The target is small ribosomal subunit protein bS6 from an Opitutae bacterium.

Target sequence: MSKRNYKATMVLDPRGNEGGSDEFISQMSDVIRSVDGEVKKVENLGPQDFARKSSSNLSNGVYFQFDIEADPMLPSRLLEKLSLEKKLDRIVVERL

Starting nanobody (both chains are numbered sequentially): EVQLVESGGGLVEAGGSLRLSCVASGLISGIKILAWFRQVPGQEREFVSHIDVGTGKPYYADSVKGRFTISRDNAKNAMYLQMNELKPDDTAVYYCAARGLFGASPRVWVLQYFWGQGTQVTVSS

Structure prediction before any mutation:
């Protein structure tokens, strides 16, 4: 089974980051592992202003990037698992 | 894309009730959550309630729990918000929202919200 490299960019609603960035990173890493993803690198890019008001109408968000190694089913399984996460404004997964 | 159309807003006295409706159309097979948010001018949108499309399980913000009920009609691709015991603090524009998973390209997958245009709810004392 071939492994792929992915970059997941997660945009957190800053009102939902009350537990802190380290707790969010730990929680998301556990979710990635639960769908058989291996977390290779995590970056906290911090608060970023949206270039335009998003459809969620937030003026900014906290950006995190995860480098993931996993099989081809990772993107669909990860996004399904995260579909109910209210503090997550948006996630984009790209195959590298 | 997903298109969402809200209806049912209006003016009501405190203690009264309203029922909001939302009909979804377009690429609806990827929708995972249907939700209601509300917004007072000058403030960020506030979560009100959502329903998991797969399980039908509802969730409510603490400020509306016990007074609002979310429901869904799968056959009509419609979602409803029954709002009882309305208070002046419930005055806002109510937005129907859908969170969906879609492939933007063969190499890019996205989970994000799609929004309706909103319907005004005004609760007078």
């Amino acid at each position: 089974m071939s492994k792929r490299n992915y970059k997941a960019t997660m945009v957190l609603d800053p009102r939902g980051n009350e537990g802190g960035s380290d707790e969010f990173i730990s929680q998301m890493s556990d979710v990635i592992r639960s769908v058989d993803g291996e977390v290779k690198k995590v970056e906290n890019l911090g608060p970023q202003d949206f270039a335009r008001k998003s459809s969620s109408n937030l003026s900014n968000g906290v950006y995190f990037q995860f480098d993931i190694e996993a099989d081809p089913m990772l993107p669909s399984r990860l996004l399904e698992k995260l579909s109910l996460e209210k503090k997550l404004d948006r996630i984009v997964v790209e195959r590298l | 894309e997903v298109q969402l159309v809200e209806s049912g807003g209006g003016l009501v006295e405190a203690g009264g009730s309203l029922r909001l409706s939302c009909v979804a159309s377009g690429l609806i097979s990827g929708i995972k959550i249907l939700a209601w948010f509300r917004q007072v001018p000058g403030q960020e949108r506030e979560f009100v309630s959502h329903i998991d499309v797969g399980t039908g399980k509802p969730y409510y913000a603490d400020s509306v729990k016990g007074r609002f009920t979310i429901s869904r009609d799968n056959a009509k691709n419609a979602m409803y918000l029954q709002m009882n015991e309305l208070k002046p603090d419930d005055t806002a524009v109510y937005y129907c929202a859908a969170r969906g998973l879609f492939g933007a390209s063969p190499r890019v997958w996205v989970l994000q919200y799609f929004w309706g245009q909103g319907t005004q709810v005004t609760v007078s004392s």

All structures and outcomes described here are computed predictions, and none has been tested experimentally.

The first variant carries R99->K, L101->M and R107->L, all in CDR3. In the starting design, the initial baseline, R99 hydrogen bonds to the backbone of target S83, E85, L88 and D89, and L101 rests on target L79. R107 lies against the like-charged target R95 and bonds to the backbone of R95 and L96. Predicted binding is essentially unchanged, and the baseline stays. K99 still reaches S83 and E85, M101 covers L79, and L107 keeps a main-chain bond to R95, while binder E44 gains a salt bridge with target R15. Lysine may preserve enough of arginine's hydrogen bonding.

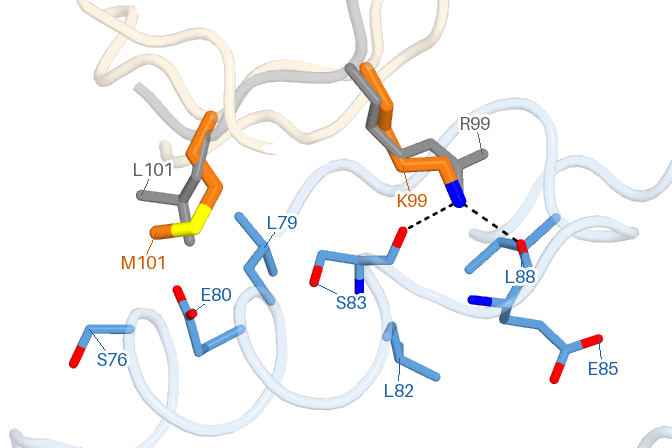
R99->K and L101->M near target L79, S83, E85 and L88, with old side chains in gray, new ones in orange and target residues in blue. Each close-up shows one of several predicted models, with close polar atoms joined by dashes; the description keeps to bonds found in a majority of the models.

Next come I33->M in CDR1, R99->S and L111->P. I33 touches target L84, while L111, in CDR3, sits among target L79, L82, S83 and I91 and pairs its backbone with I91. The variant is far less likely to bind, by the model, which finds no reliable placement for it. Proline lacks a backbone NH and serine has little of arginine's reach, so either could be responsible.

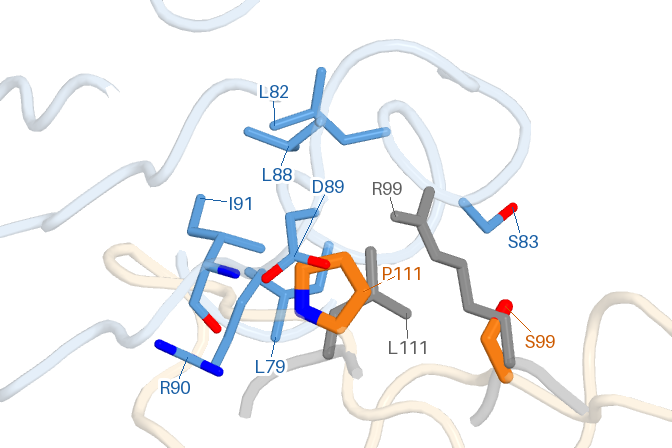
L111->P and R99->S, superimposed on the baseline pose, near target L79, L82, S83 and I91.

R107->K is paired with V108->L, at a CDR3 position that only grazes target V92, V93 and E94. Predicted affinity is lower. K107 keeps its main-chain pairing with target R95 but loses the additional bonds to the R95 and L96 backbone, and L108 leans on V92 and E94. Leucine at 107 lost the same bonds without an overall cost, so the contacts do not readily explain the drop.

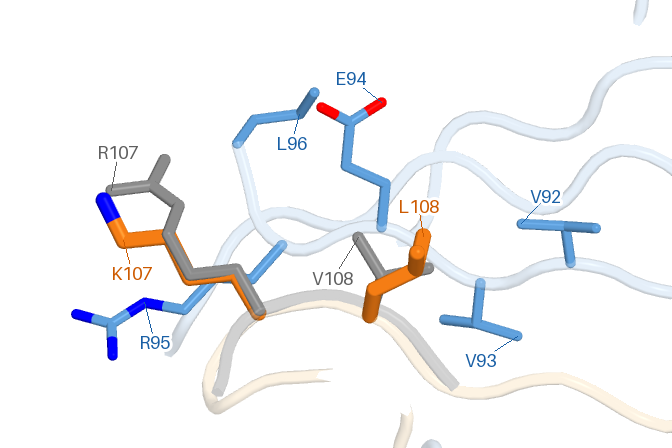
R107->K and V108->L beside target V92 through L96.

The following variant combines D52->N, where CDR2 meets target L84, with R107->L beside target R95 and L111->F beside target L79, L82 and I91. Predicted binding is sharply reduced, and no dependable complex emerges. R107->L was tolerated earlier, which casts suspicion on the other mutations. An aromatic ring may be too bulky for the space leucine fills.

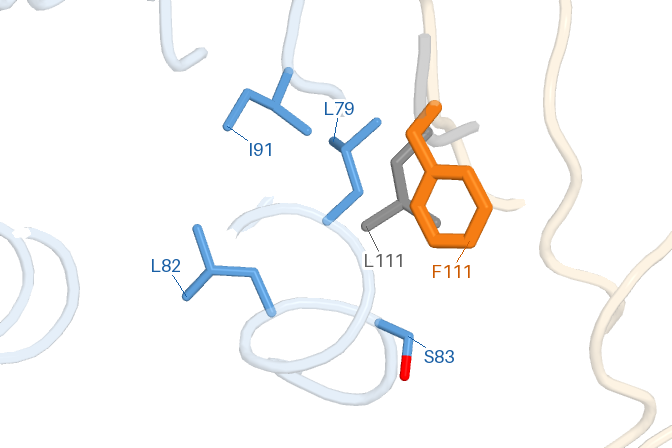
L111->F among target L79, L82, S83 and I91.

V108->I and L111->V alter the light contact near target V92 and the hydrophobic contact around target I91. This pair comes out far behind in the prediction, with no trustworthy binding geometry. Valine is shorter than leucine and branches nearer the backbone, so it may fail to reach L79 and L82, although its effect is not isolated.

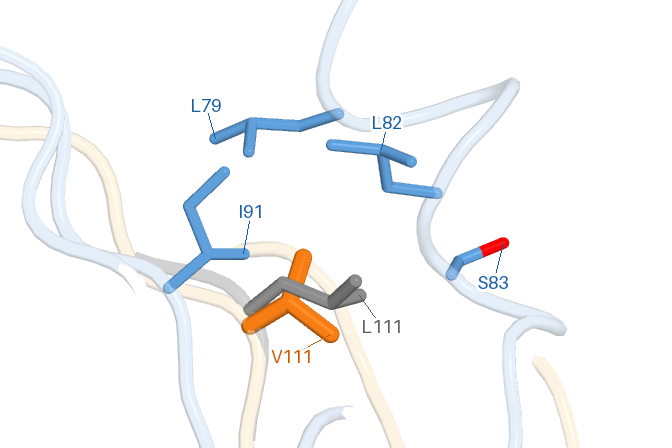
L111->V with target L79, L82, S83 and I91.

R99->K, facing the target loop around E85, and R107->I, beside target R95, are joined by Y113->W. Y113, in CDR3, only brushes target S55 and D89. Predicted affinity stays about level, and the baseline is retained. K99 bonds to the backbone of target L82, S83 and E85, I107 stays paired with R95, and W113 rests on D89 and forms a main-chain bond with it. Lysine again appears to be a workable substitute at 99.

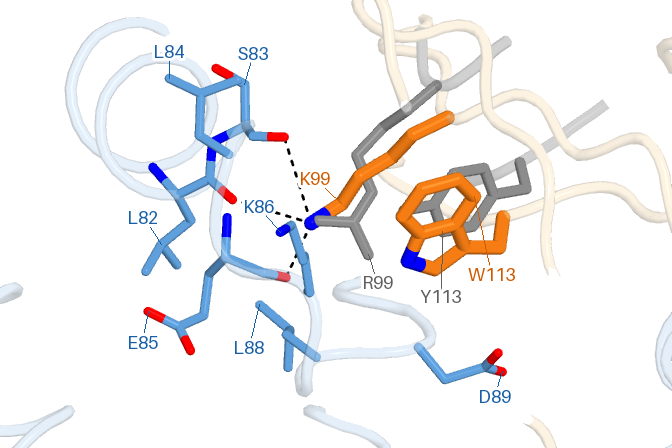
R99->K and Y113->W along target L82 through K86, L88 and D89.

I33->V, R99->N and V108->L change the residues facing target L84, the backbone from S83 to D89, and V92, respectively. Together they are predicted to diminish binding greatly. The nanobody shifts on the target. V33 still touches L84 and L108 meets V92 and E94, but N99 bonds only to the S83 backbone. Asparagine, short and uncharged, probably cannot bridge the loop as arginine does.

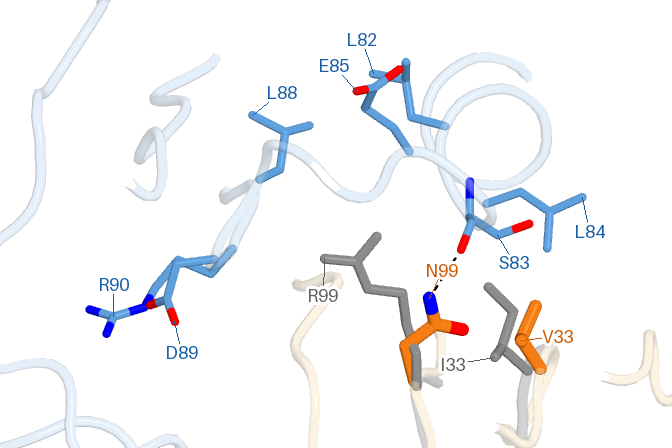
R99->N and I33->V near target S83, L84, E85 and L88.

I33->T puts a polar residue at the contact with target L84, and R99->L a nonpolar one at the backbone bonds around target E85. Predicted binding is reduced. T33 has no persistent contact, and L99 lies against target S83 without hydrogen bonding. Binder Y113 gains a main-chain bond to target D89, which apparently does not offset these losses.

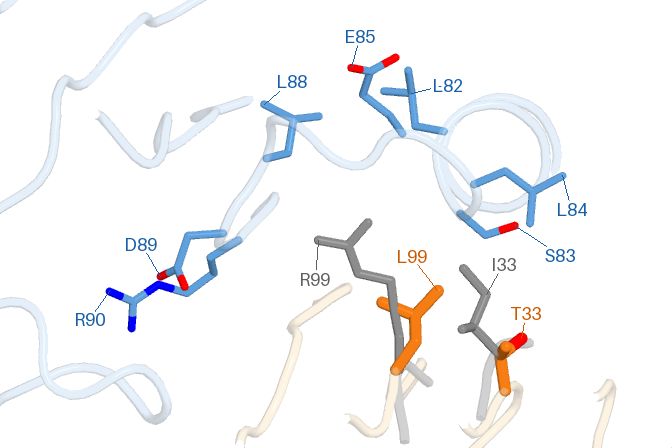
R99->L and I33->T near target S83, L84, E85 and D89.

Another variant introduces I28->L, L101->R and V108->I. I28, in CDR1, has no lasting target contact, L101 lies on target L79, and V108 skims the strand around target V93. The combination is predicted to boost binding and becomes the baseline. R101 still covers L79, and adds a salt bridge with target E80 and a bond to the S76 backbone. I108 contacts target E94, binder Y113 pairs with target D89, and L28 makes no stable contact. Binder K32 gives up its own bridge to E80, and L111 its contact with target S83. Arginine plausibly suits this helix by offering a hydrocarbon stem to L79 and a charge to E80, though the credit cannot be assigned to it alone.

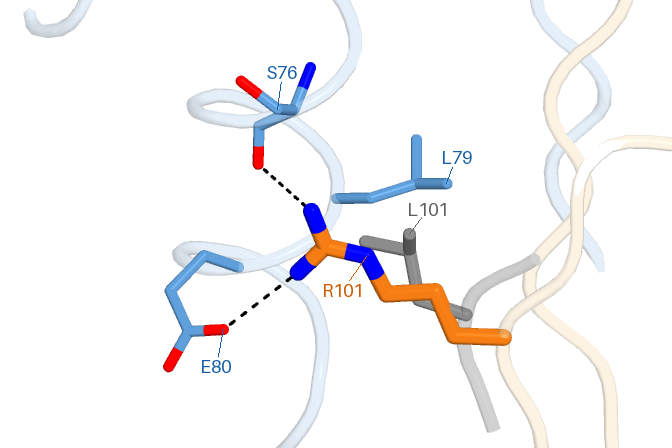
L101->R beside target S76, L79 and E80.

G103->R changes a CDR3 residue with no regular target contact, and Y113->F removes the hydroxyl from the residue now paired with target D89. Predicted affinity is higher, and both mutations enter the baseline. F113 keeps the main-chain bond and adds contact with target K86, whose aliphatic stem may suit a nonpolar ring. R103 shows no consistent contact, so its share is unclear. Binder R99 loses its packing against target S83, and R101 its bond to the target S76 backbone.

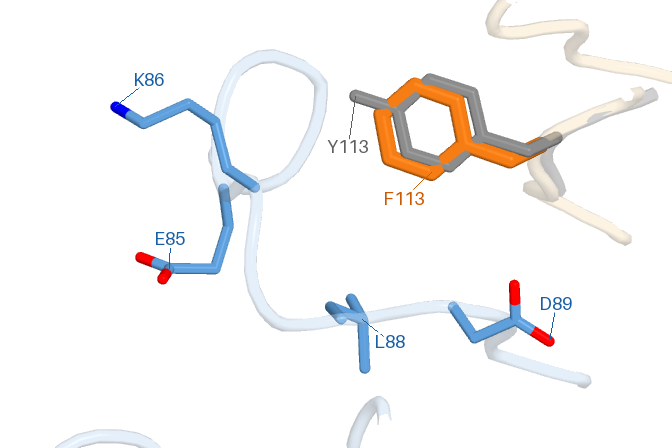
Y113->F near target E85, K86, L88 and D89.

G54->A in CDR2 and A104->L in CDR3 enlarge residues that do not reliably reach the target. Predicted binding is about the same, and neither is kept. The new side chains make no lasting contact either, which may explain the indifference. Binder L111 regains target S83, while I108 loses target E94.

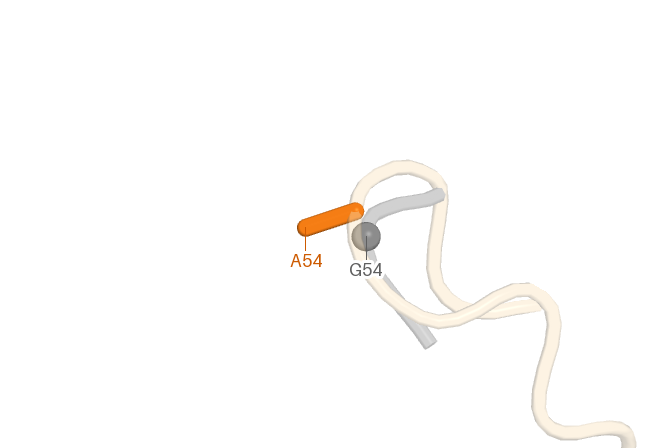
G54->A, with no target residue close enough to be drawn.

R99->L is combined with R107->E. In this baseline R99 bonds to the backbone of target L82, E85 and L88, and R107 remains close to the positive charge of target R95. The prediction puts the variant far behind. E107 forms a salt bridge with R95, but L99 merely touches target S83. The lost backbone bonds are a likely cause, and complementary charge at 107 does not rescue the combination.

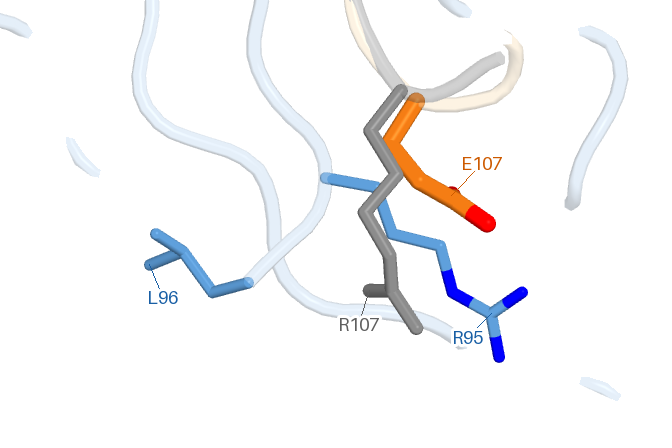
R107->E beside target R95 and L96.

R101->Y, R107->T and V110->L replace CDR3 residues contacting target L79 and E80, R95, and V92, respectively. By the model, this variant is less likely to bind. Y101 covers L79 but cannot form the E80 salt bridge, T107 stays paired with R95, and L110 touches target R90 instead of V92. Either the missing charge or the altered strand packing could account for the decline.

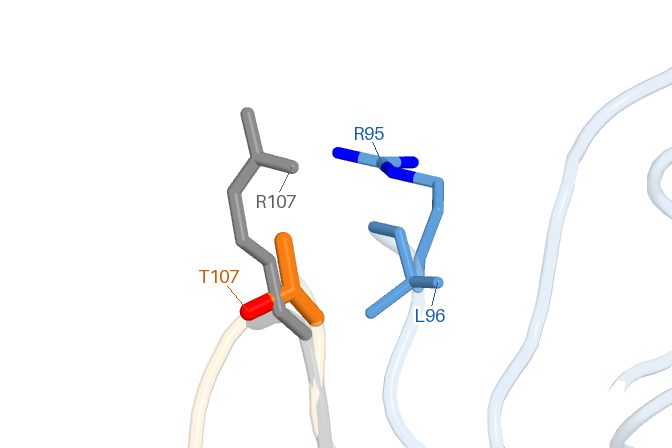
R107->T next to target R95 and L96.

H50->F, in CDR2 against target L84, accompanies W109->M and L111->N. W109, in CDR3, contacts target Y6, P75, V93 and R95 and pairs its backbone with V93, while L111 lies against L79, L82 and I91. Predicted affinity is much lower, and the model cannot settle on a complex. Losing the broad indole ring and making position 111 polar probably undermines the hydrophobic center of the interface.

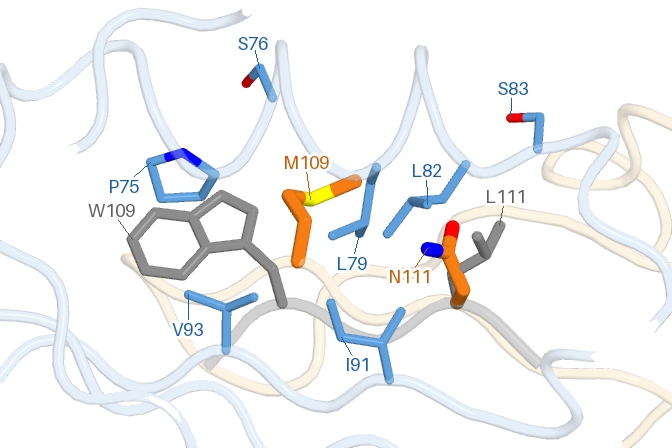
W109->M and L111->N, overlaid on the baseline pose, near target P75, L79, L82, I91 and V93.

R99->D reverses the charge facing the target backbone at L82, E85 and L88, and W109->K replaces the ring lying among target Y6, P75 and V93. These mutations are predicted to diminish binding severely, leaving no credible docked structure. Aspartate cannot donate hydrogen bonds to backbone carbonyls, and lysine brings a charge to a largely nonpolar patch, so both may contribute.

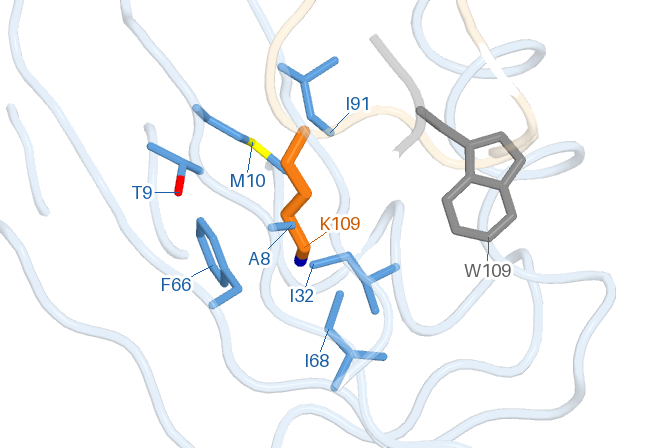
W109->K, superimposed on the baseline pose, with target A8, T9, M10, I32, F66, I68 and I91.

R99->Q neutralizes the residue bonded to the target loop around E85, while I108->V restores the original residue beside target E94. Predicted binding is greatly reduced. V108 still touches E94, but Q99 engages only target S83, and binder F113 loses target K86. As with asparagine, a neutral amide seems a poor replacement for a long cationic side chain.

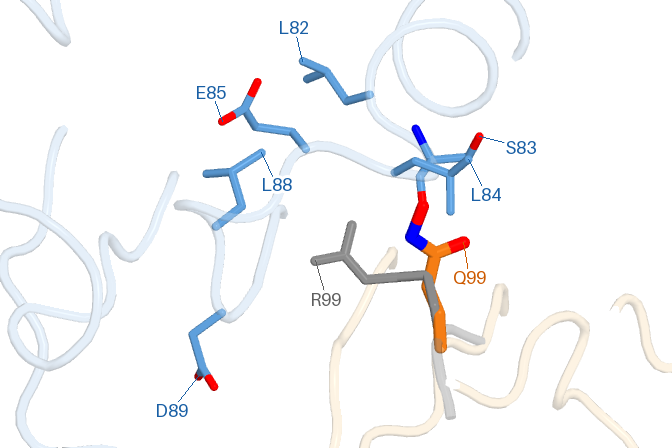
R99->Q near target L82, S83, E85 and L88.

R99->Y, R101->S and R107->K replace the arginines facing the target's E85 loop, L79 and E80, and R95. The variant comes out behind in the prediction. Y99 reaches the backbone of E85 and L88, and K107 remains paired with R95, but S101 scarcely meets L79 and loses E80. Binder K32 resumes its bridge to E80, and framework F47 loses target K86. Tyrosine's length may preserve part of arginine's role, whereas serine looks too small to cover the helix.

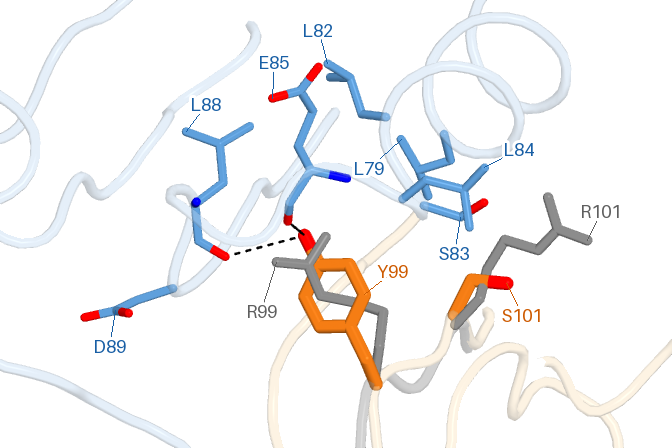
R99->Y and R101->S near target L79, S83, E85 and L88.

D52->R in CDR2 and G100->K in CDR3 add positive charge at positions with no sustained target contact in the current baseline. Predicted binding is improved, and both are adopted. R52 lies against target L84, while K100 makes no stable contact. Binder H50 now meets target K86, R99 regains its packing against target S83, and R101 bonds to target S76. Arginine's longer stem may cover L84 better than aspartate can, though the two mutations are not separated.

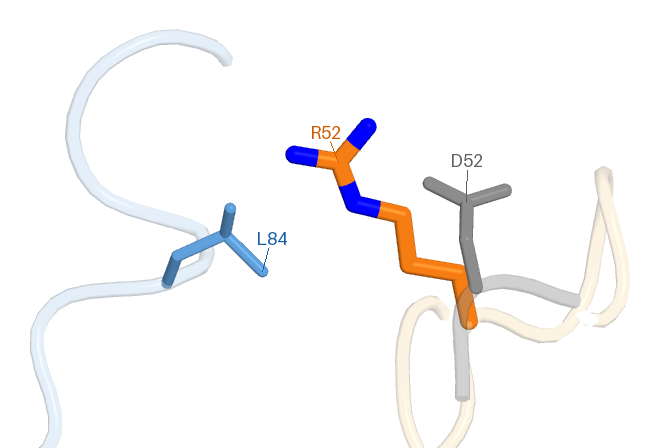
D52->R beside target L84.

This last variant is the best overall and comes out far ahead of the starting design in the prediction, with a confidently modelled interface. It carries I28->L, D52->R, G100->K, L101->R, G103->R, V108->I and Y113->F.

Final nanobody: EVQLVESGGGLVEAGGSLRLSCVASGLLSGIKILAWFRQVPGQEREFVSHIRVGTGKPYYADSVKGRFTISRDNAKNAMYLQMNELKPDDTAVYYCAARKRFRASPRIWVLQFFWGQGTQVTVSS

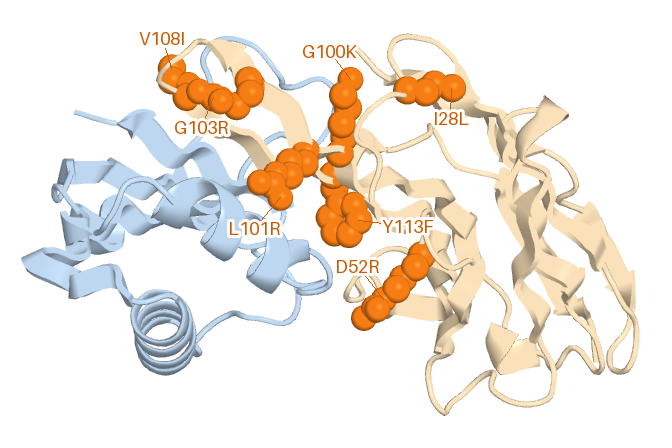
The final complex, with the target in pale blue, the binder in pale orange and side chains that differ from the start as orange spheres.

The predictions favor a CDR3 that runs along the target strand from D89 to R95, with main-chain bonds from binder positions 107, 109, 111 and 113. Tryptophan at 109 covers target Y6, P75 and V93, and leucine at 111 fits against L79, L82 and I91. Every variant altering either one fails to give a reliable modelled complex, although each also carries other mutations.

At binder position 99, the model prefers a long, positive hydrogen-bond donor, arginine or lysine, for the target backbone from L82 to L88. The favored designs also place arginine at 101 across target L79 and E80, phenylalanine at 113 against target K86, and isoleucine at 33 and arginine at 52 against target L84. Position 107 appears more permissive, accepting leucine or isoleucine in variants that also carry K99. The predictions argue against neutral or acidic residues at 99, against giving up the charge in an R101 design, and against changing the size or polarity of W109 and L111.